The target is the T9SS type A sorting domain-containing protein from a bacterium, and the binder is a nanobody. Residues in both are numbered sequentially along the chain shown.

Target sequence: MLLPVGPNPSAGTLRLAYDLAAAGRVRLGVYDVAGRLVAKVVDGTMPAGSHAASWNGADRGGRQVASGVYFVRLEAAGASQTRRITVVR

Starting nanobody, the first template: QVQLQESGGGLVQAGGSLRLSCTASGRTFSTYAMGWFRQAPGKDREFVAAITSSGGLPDNAGSVKGRFTISRDNAKNTVYLQMNSLKPEDTAVYYCAAQRFFLLRGAEFYDYWGQGTQVTVSS

Here is the predicted structure of the unmutated complex.
């Protein structure tokens, strides 16, 4: 459940961090409700440990995405973890 | 699910120090990123500090940078906020909060919250 306490990336940037247990290939992306990739935030090999990343709220064409529900998805080590986010414009 | 309980608040003179603790119940504390927020009367809740589940990336708000330090001990299911060089402007109710797997900065991303502990800094 998301707590509706403040603006989403309309303040400019969604900042996040994640942990990797071991070095390996990481894909971190933002997806819409249809499962389409909206933004590629990380795609590459990363060392083990904690990592920071950011999304400016823009799609692949550089346009700010419409208000709505989106999903942040981390794929690493053969597993995926997903967090729903809400963009409000 | 996780339940969070803060402790360590109180009254302190400006320039003094306090250490807040937040103890989590549950078996999966090590999968949670943890944060501290505060709310002064008449103001919005504001971000203070956060830390990843492994503890590898502590992050502080600019207003407390250099004065407050977040840390965690996963063996004790506890996150800490060491507050040094306290100012009257730091007076607020401080809340511990948890989000799973990711650390996203906004309060809306935290699913679990403690009841809060009062910190009062006198001039």
């Amino acid at each position: 459940m998301l707590l509706p306490v403040g603006p989403n990336p309309s303040a400019g940037t969604l900042r996040l961090a994640y942990d990797l247990a071991a070095a390996g290939r990481v894909r971190l992306g933002v997806y819409d409700v249809a499962g389409r990739l909206v933004a590629k935030v990380v795609d590459g090999t990363m060392p083990a440990g904690s990592h920071a990343a950011s999304w400016n709220g823009a799609d692949r064409g550089g346009r700010q995405v419409a208000s709505g529900v989106y999903f942040v998805r981390l794929e690493a080590a053969g597993a995926s973890q997903t967090r729903r986010i809400t963009v409000v414009r | 699910q996780v339940q969070l309980q803060e402790s360590g608040g109180g009254l302190v003179q400006a320039g003094g120090s306090l250490r807040l603790s937040c103890t989590a119940s549950g078996r999966t504390f090590s999968t949670y990123a943890m944060g501290w927020f505060r709310q002064a009367p008449g103001k919005d809740r504001e971000f203070v500090a956060a830390i990843t589940s492994s503890g590898g990336l502590p992050d502080n708000a600019g207003s407390v940078k250099g004065r407050f330090t977040i840390s965690r001990d996963n063996a004790k299911n506890t996150v800490y906020l060491q507050m040094n060089s306290l100012k009257p402007e730091d007076t607020a109710v401080y809340y511990c909060a948890a989000q799973r797997f990711f650390l996203l900065r906004g309060a809306e991303f935290y699913d679990y919250w403690g009841q809060g502990t009062q910190v009062t800094v006198s001039s």

Every structure and every binding outcome below is computed, not measured in a laboratory, so any of them may turn out to be mistaken.

**Round 1: T52R**

Is binding better after T52R, or not? Not. It's predicted to be much worse, so the template stays as it is. T52 sits in CDR2, where its small side chain hydrogen-bonds to the target's S50 and rests against it. With R52, the model no longer settles on a trustworthy placement, so the new contacts can't be read. A likely reason is size: a long, charged arginine replaces a small polar group that already fits closely against a serine.

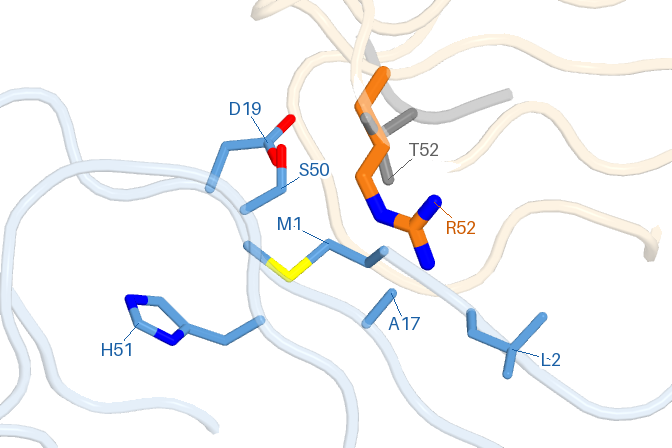
Close-up of T52R, with the old side chain in gray, the new one in orange and target residues, including S50, D19 and A17, in blue. These views use one predicted model apiece and draw its polar contacts as dashes; a bond that most other predictions lack is treated as absent in the text.

**Round 2: L104Q**

Verdict on L104Q? Detrimental, and by a large margin, according to the prediction. The template keeps L104. This CDR3 leucine lies against the target's L14, L16 and R83, so two of its three neighbours are greasy. Glutamine is about as long but polar, and the modelled complex becomes too uncertain to show what Q104 touches. The loss probably reflects putting a polar group where leucine had been shielding itself among other leucines.

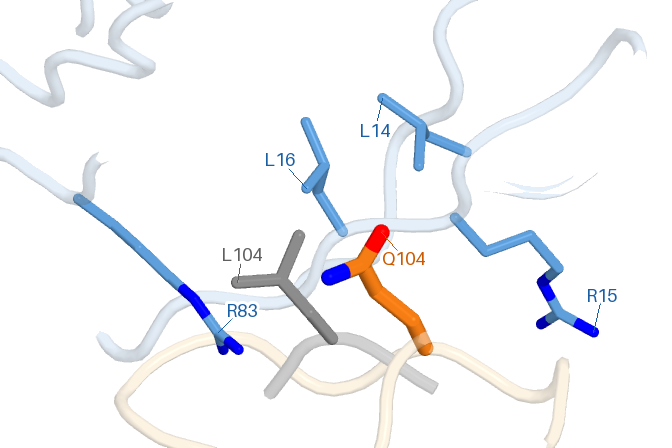
Close-up of L104Q beside the target's L14, R15, L16 and R83.

**Round 3: G56R**

Imagine a version of this binder that differs from the template only by G56R. How would its affinity for the target compare? Lower than the template's, by prediction, so the change is dropped. G56 is in CDR2 and only grazes the target's S50. Glycine has no side chain, so it contributes little contact of its own, but it also takes up almost no room. R56 adds a long, charged chain, and its position is not predicted reliably. Crowding at this close-set edge is a plausible cause, though the contacts can't confirm it.

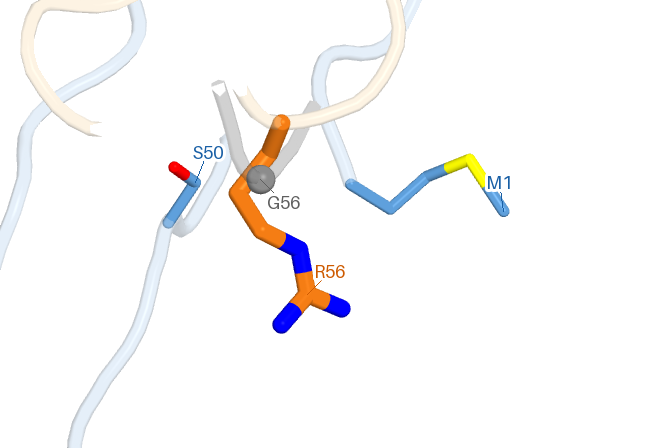
Close-up of G56R near the target's M1 and S50.

**Round 4: L103A**

Is binding better after L103A, or not? Not. It's predicted to be worse, and L103 stays in the template. In CDR3, L103 does two jobs against the target's A17: its backbone pairs with A17's backbone through a hydrogen bond, and its side chain covers the same residue. Alanine could in principle keep the backbone pairing, but it offers far less side chain for cover. That lost greasy surface may explain the drop, although the model gives no dependable view of A103.

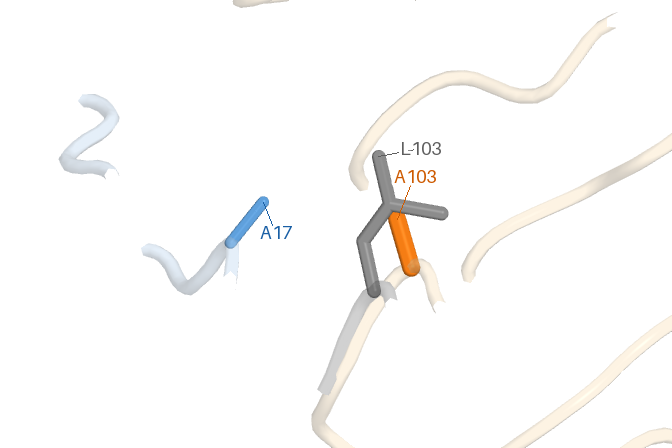
Close-up of L103A at the target's A17.

**Round 5: D111Y**

Verdict on D111Y? Neutral: predicted binding is about the same, and the template is kept. D111, late in CDR3, forms a salt bridge with the target's R83. Y111 can't, since it carries no negative charge, and it makes only slight contact with the target's R83 and R84. Elsewhere, the backbones of the binder's R100 and F102 each pick up a hydrogen bond to R83. Those gains may offset the lost salt bridge, which would account for the even result.

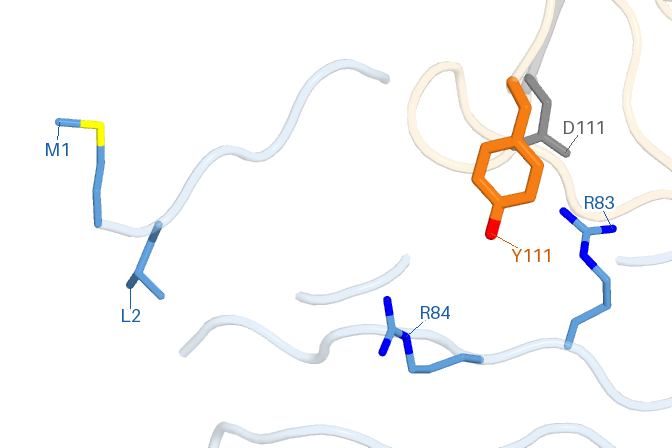
Close-up of D111Y with the target's R83 and R84, and M1 and L2 nearby.

**Round 6: L104Y**

Imagine the template with one difference, L104Y. How would its affinity for the target compare? It is expected to be lower, so L104 remains. The leucine rests on the target's L14, L16 and R83. Tyrosine brings an aromatic ring, which can be good company for greasy residues, but it is also bulkier and ends in a polar hydroxyl. No dependable placement emerges for Y104. Together with glutamine's poor showing here, this suggests the spot suits a side chain that is both greasy and compact.

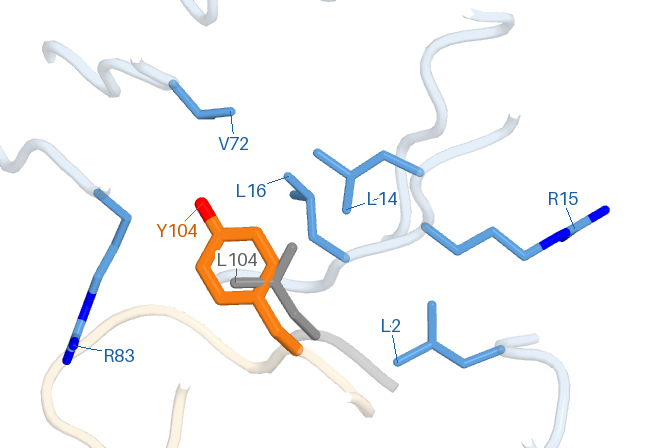
Close-up of L104Y among the target's L14, L16, V72 and R83.

**Round 7: S54R**

Is binding better after S54R, or not? Not better; the prediction is essentially unchanged, and the template keeps S54. This CDR2 serine hydrogen-bonds to the target's D19 through both backbone and side chain, and its side chain also reaches S50. R54 keeps the backbone bond to D19 and lies against D19 and A21, but the side-chain hydrogen bonds go. In CDR3, the backbone pairing between the binder's R105 and the target's R15 is lost too. Arginine's positive charge beside the negative D19 may help balance these losses.

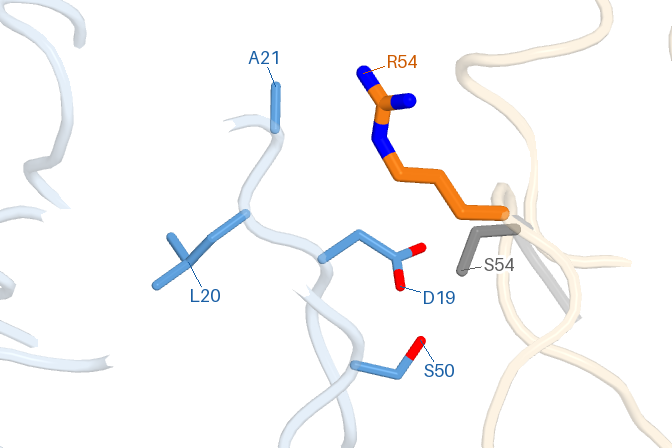
Close-up of S54R by the target's D19, L20, A21 and S50.

**Round 8: L104R**

Verdict on L104R? Detrimental, with a large predicted loss. The template still carries L104. The leucine's neighbours on the target are L14, L16 and R83, with R15 close by. Arginine swaps a greasy side chain for a long, positively charged one, next to greasy residues and to arginines of the same charge. Both mismatches probably count against it. The modelled pose is too unsure to say where R104 would actually go.

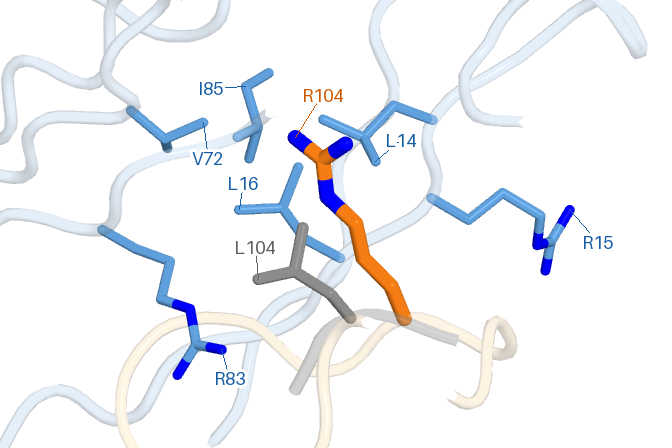
Close-up of L104R, laid onto the earlier design's pose, with the target's L14, R15, L16 and R83.

**Round 9: F102Y**

Imagine a binder identical to the template except for F102Y. How would its affinity for the target compare? Lower, the prediction says, so F102 stays. This CDR3 phenylalanine has the broadest contact of all, covering the target's L16, V72, L74, Q81, T82 and R83. Y102 gains side-chain hydrogen bonds to the backbone of V72, L74 and Q81, yet it covers only V72, L74 and R83. The pairing between the binder's R105 and the target's R15 also disappears. The new polar bonds apparently don't repay the lost coverage.

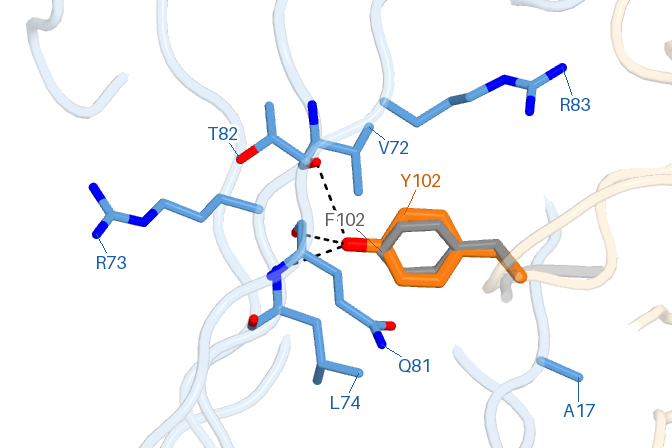
Close-up of F102Y over the target's V72, L74, Q81, T82 and R83.

**Round 10: F109A**

Is binding better after F109A, or not? Not. It's predicted to be worse, and the template is unchanged. F109, in CDR3, lies against the target's L14 and I85, while its backbone hydrogen-bonds to R83. A109 keeps that backbone bond but loses the contacts with L14 and I85. The whole pose shifts, and the R105 to R15 backbone pairing goes as well. Removing a large aromatic ring from a greasy patch is the simplest explanation.

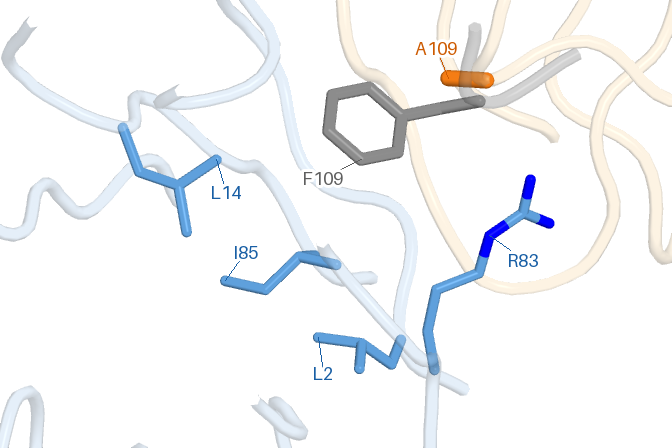
Close-up of F109A near the target's L14, R83 and I85.

**Round 11: F101L**

Verdict on F101L? Detrimental, by prediction, and the template keeps F101. This CDR3 residue rests on the target's Q81, and L101 does the same, so the local contact looks much alike. Next door, the binder's F102 gains contact with the target's L28, while the backbone pairing between R105 and the target's R15 is lost. These changes don't clearly explain the result. The loss of an aromatic ring may matter, but that is only a guess.

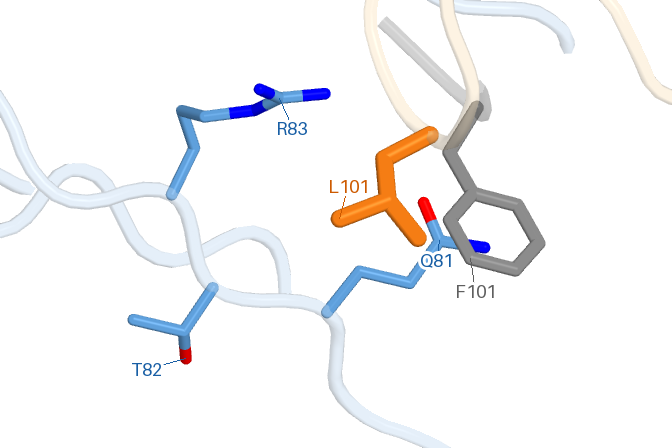
Close-up of F101L at the target's Q81, T82 and R83.

**Round 12: L57G**

Imagine the template altered only by L57G. How would its affinity for the target compare? Much lower, according to the prediction, so L57 stays. The leucine sits at the end of CDR2 and covers the target's S50, H51 and A52. Glycine removes that side chain entirely, and the model can no longer place the region with any assurance. Losing the greasy cover is the likely problem, and glycine's extra backbone freedom could add to it.

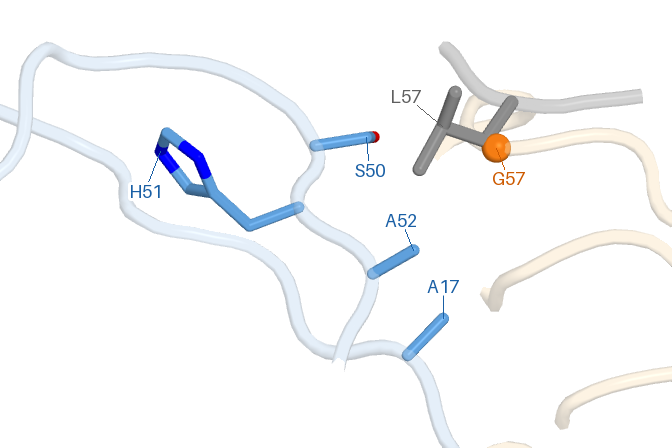
Close-up of L57G by the target's S50, H51 and A52.

**Round 13: L103I**

Is binding better after L103I, or not? Not. It's predicted to be worse, and the template holds on to L103. That leucine pairs with the target's A17 through the backbone and covers it with its side chain. Isoleucine is just as greasy and the same size, so greasiness alone can't be what matters here. It does branch closer to the backbone, which may suit this backbone-paired position less well. The contacts of I103 are too uncertain to test the idea.

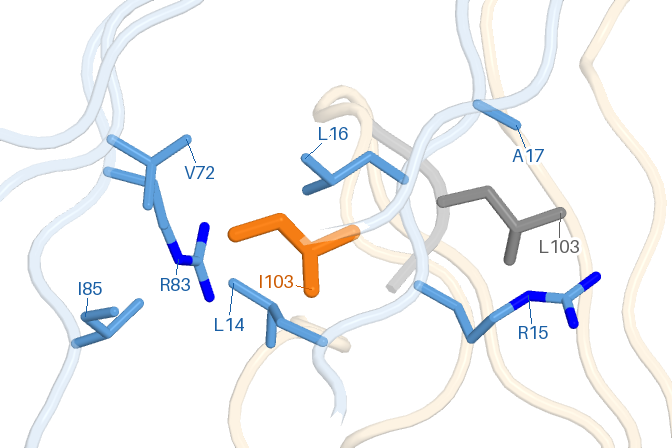
Close-up of L103I at the target's A17, with L14, L16 and R83 around it.

**Round 14: F109Y**

Verdict on F109Y? Beneficial, by prediction, and Y109 becomes part of the template. The phenylalanine touched the target's L14 and I85, with a backbone hydrogen bond to R83. Y109 keeps the backbone bond and the contact with I85, though L14 is no longer among its steady contacts. Tyrosine retains the aromatic ring that alanine lacked and adds a polar hydroxyl, which may be more at ease at a partly exposed edge. The contacts alone don't show where the gain comes from.

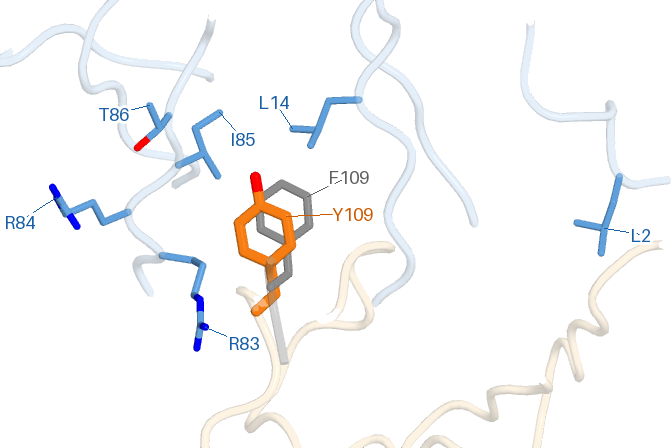
Close-up of F109Y with the target's L14, R83, R84, I85 and T86.

**Round 15: L57Y**

Imagine a version of the new template that differs only by L57Y. How would its affinity for the target compare? Lower, the prediction suggests, so L57 is retained. The leucine covers the target's S50, H51 and A52; Y57 touches A17 and A52 instead, and the pose shifts. The binder's T52 moves from S50 to A17, and F102 lets go of T82, while Q99 and R100 gain hydrogen bonds to R83. Tyrosine's greater bulk probably forces this rearrangement, and the new bonds don't seem to make up for it.

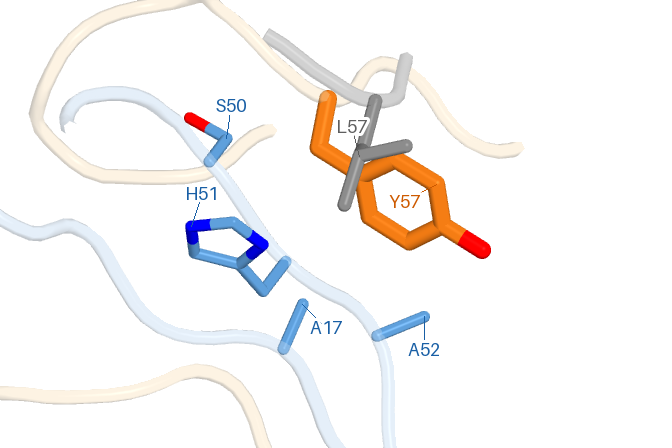
Close-up of L57Y near the target's A17, S50, H51 and A52.

**Round 16: Y109D**

Is binding better after Y109D, or not? Not. It's predicted to be far worse, and Y109 stays. Y109 rests on the target's I85 and holds R83 through its backbone. Aspartate could be imagined attracting the arginines nearby, yet it gives up the aromatic ring and sets a negative charge beside a greasy isoleucine. That trade looks poor, as it did when alanine removed the ring. D109 has no placement firm enough to interpret.

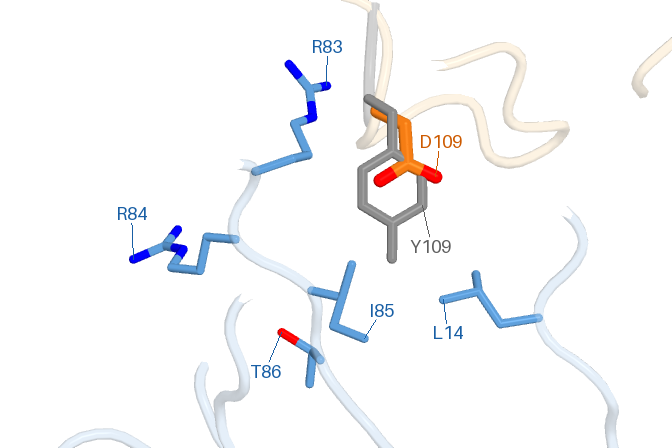
Close-up of Y109D by the target's R83, R84, I85 and T86.

**Round 17: L103M**

Verdict on L103M? Beneficial, by prediction, so M103 joins Y109 in the template. In this template, L103 holds the target's A17 through backbone pairing, but its side chain has no steady contact there. M103 keeps the pairing and also covers A17. Methionine is greasy, long and unbranched, so it can probably adapt to the surface in a way that short alanine and branched isoleucine can't.

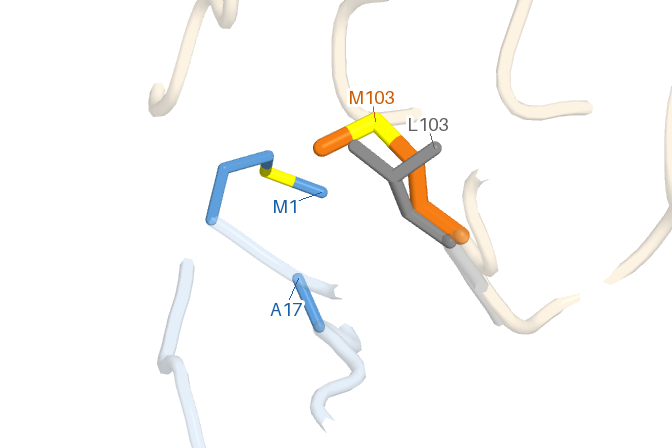
Close-up of L103M at the target's A17 and M1.

**Round 18: R105K**

Imagine the updated template with R105K as its only difference. How would its affinity for the target compare? Roughly the same, by prediction, so R105 is kept. In this template, R105 has no steady contact with the target. K105 pairs with R15 through the backbone and lies against it, and the binder's L104 gains contact with R83. Those additions bring no predicted benefit, perhaps because lysine and R15 are both positively charged.

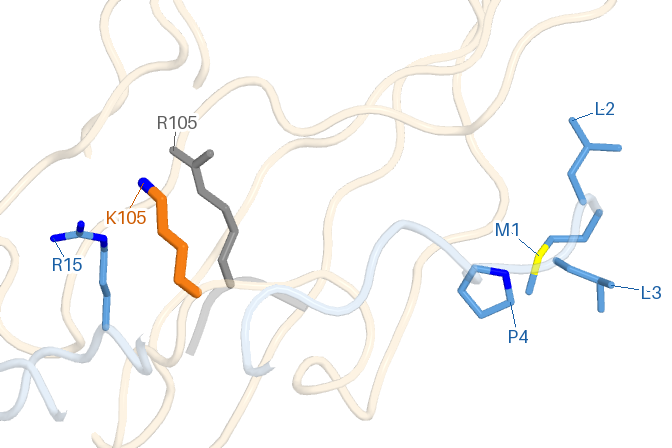
Close-up of R105K near the target's R15, with M1, L2, L3 and P4.

**Round 19: A107V**

Is binding better after A107V, or not? Not better; the predicted binding is unchanged, and A107 stays. This CDR3 residue has no steady contact with the target, and neither does V107. Valine adds a little greasy bulk, but with no target surface in reach, it has nothing to cover. A flat result is what one would expect.

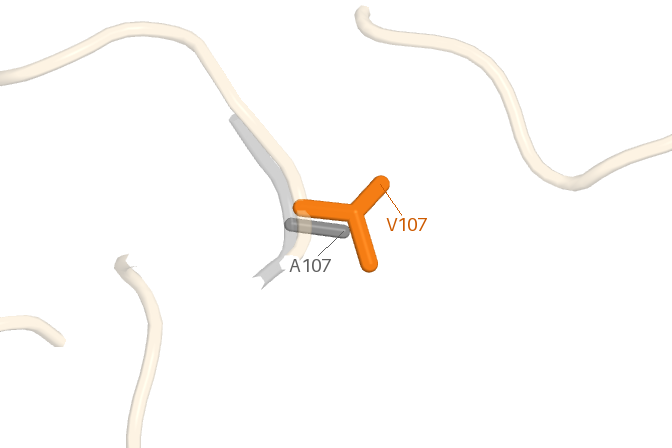
Close-up of A107V, where no target residue is close enough to be drawn.

**What this target wants from a binder**

The best design is the starting nanobody with F109Y and L103M, and its predicted binding is far better than the starting design's. Final sequence: QVQLQESGGGLVQAGGSLRLSCTASGRTFSTYAMGWFRQAPGKDREFVAAITSSGGLPDNAGSVKGRFTISRDNAKNTVYLQMNSLKPEDTAVYYCAAQRFFMLRGAEYYDYWGQGTQVTVSS

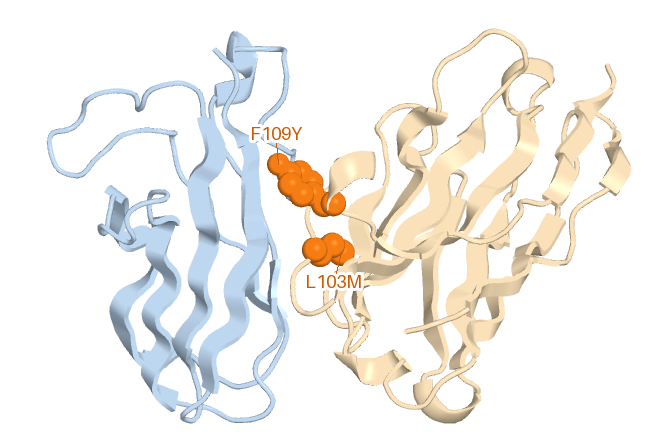
The whole final complex, with the target in pale blue, the binder in pale orange, and the side chains at 103 and 109 as orange spheres.

The predictions favor a CDR3 that lays greasy and aromatic side chains along the target, with CDR2 holding the S50 and D19 side. F102 is best left as phenylalanine, since broad coverage of L16, V72, L74 and their neighbours outweighs tyrosine's extra hydrogen bonds. Position 104 wants a compact greasy residue; polar, charged and bulkier aromatic replacements all lose. Position 109 wants an aromatic ring, with tyrosine preferred to phenylalanine, and neither alanine nor aspartate will do. Position 103 wants a long, flexible, greasy chain over A17: methionine leads, ahead of leucine, while alanine and isoleucine fall behind. F101 is also worth keeping, though the reason is less clear.

In CDR2, the predictions favor leucine at 57 over both glycine and tyrosine, a small T52 against S50, and no arginine at 52 or 56. Position 54 is more forgiving, since arginine matches serine beside D19. The salt bridge from D111 to R83 appears replaceable, as tyrosine does about as well there, though contacts gained elsewhere may be compensating. Changes at 105 and 107 make little difference. Above all, avoid putting charge into the greasy contacts at 104 and 109, and don't count a new hydrogen bond as a gain until you have checked what coverage it costs.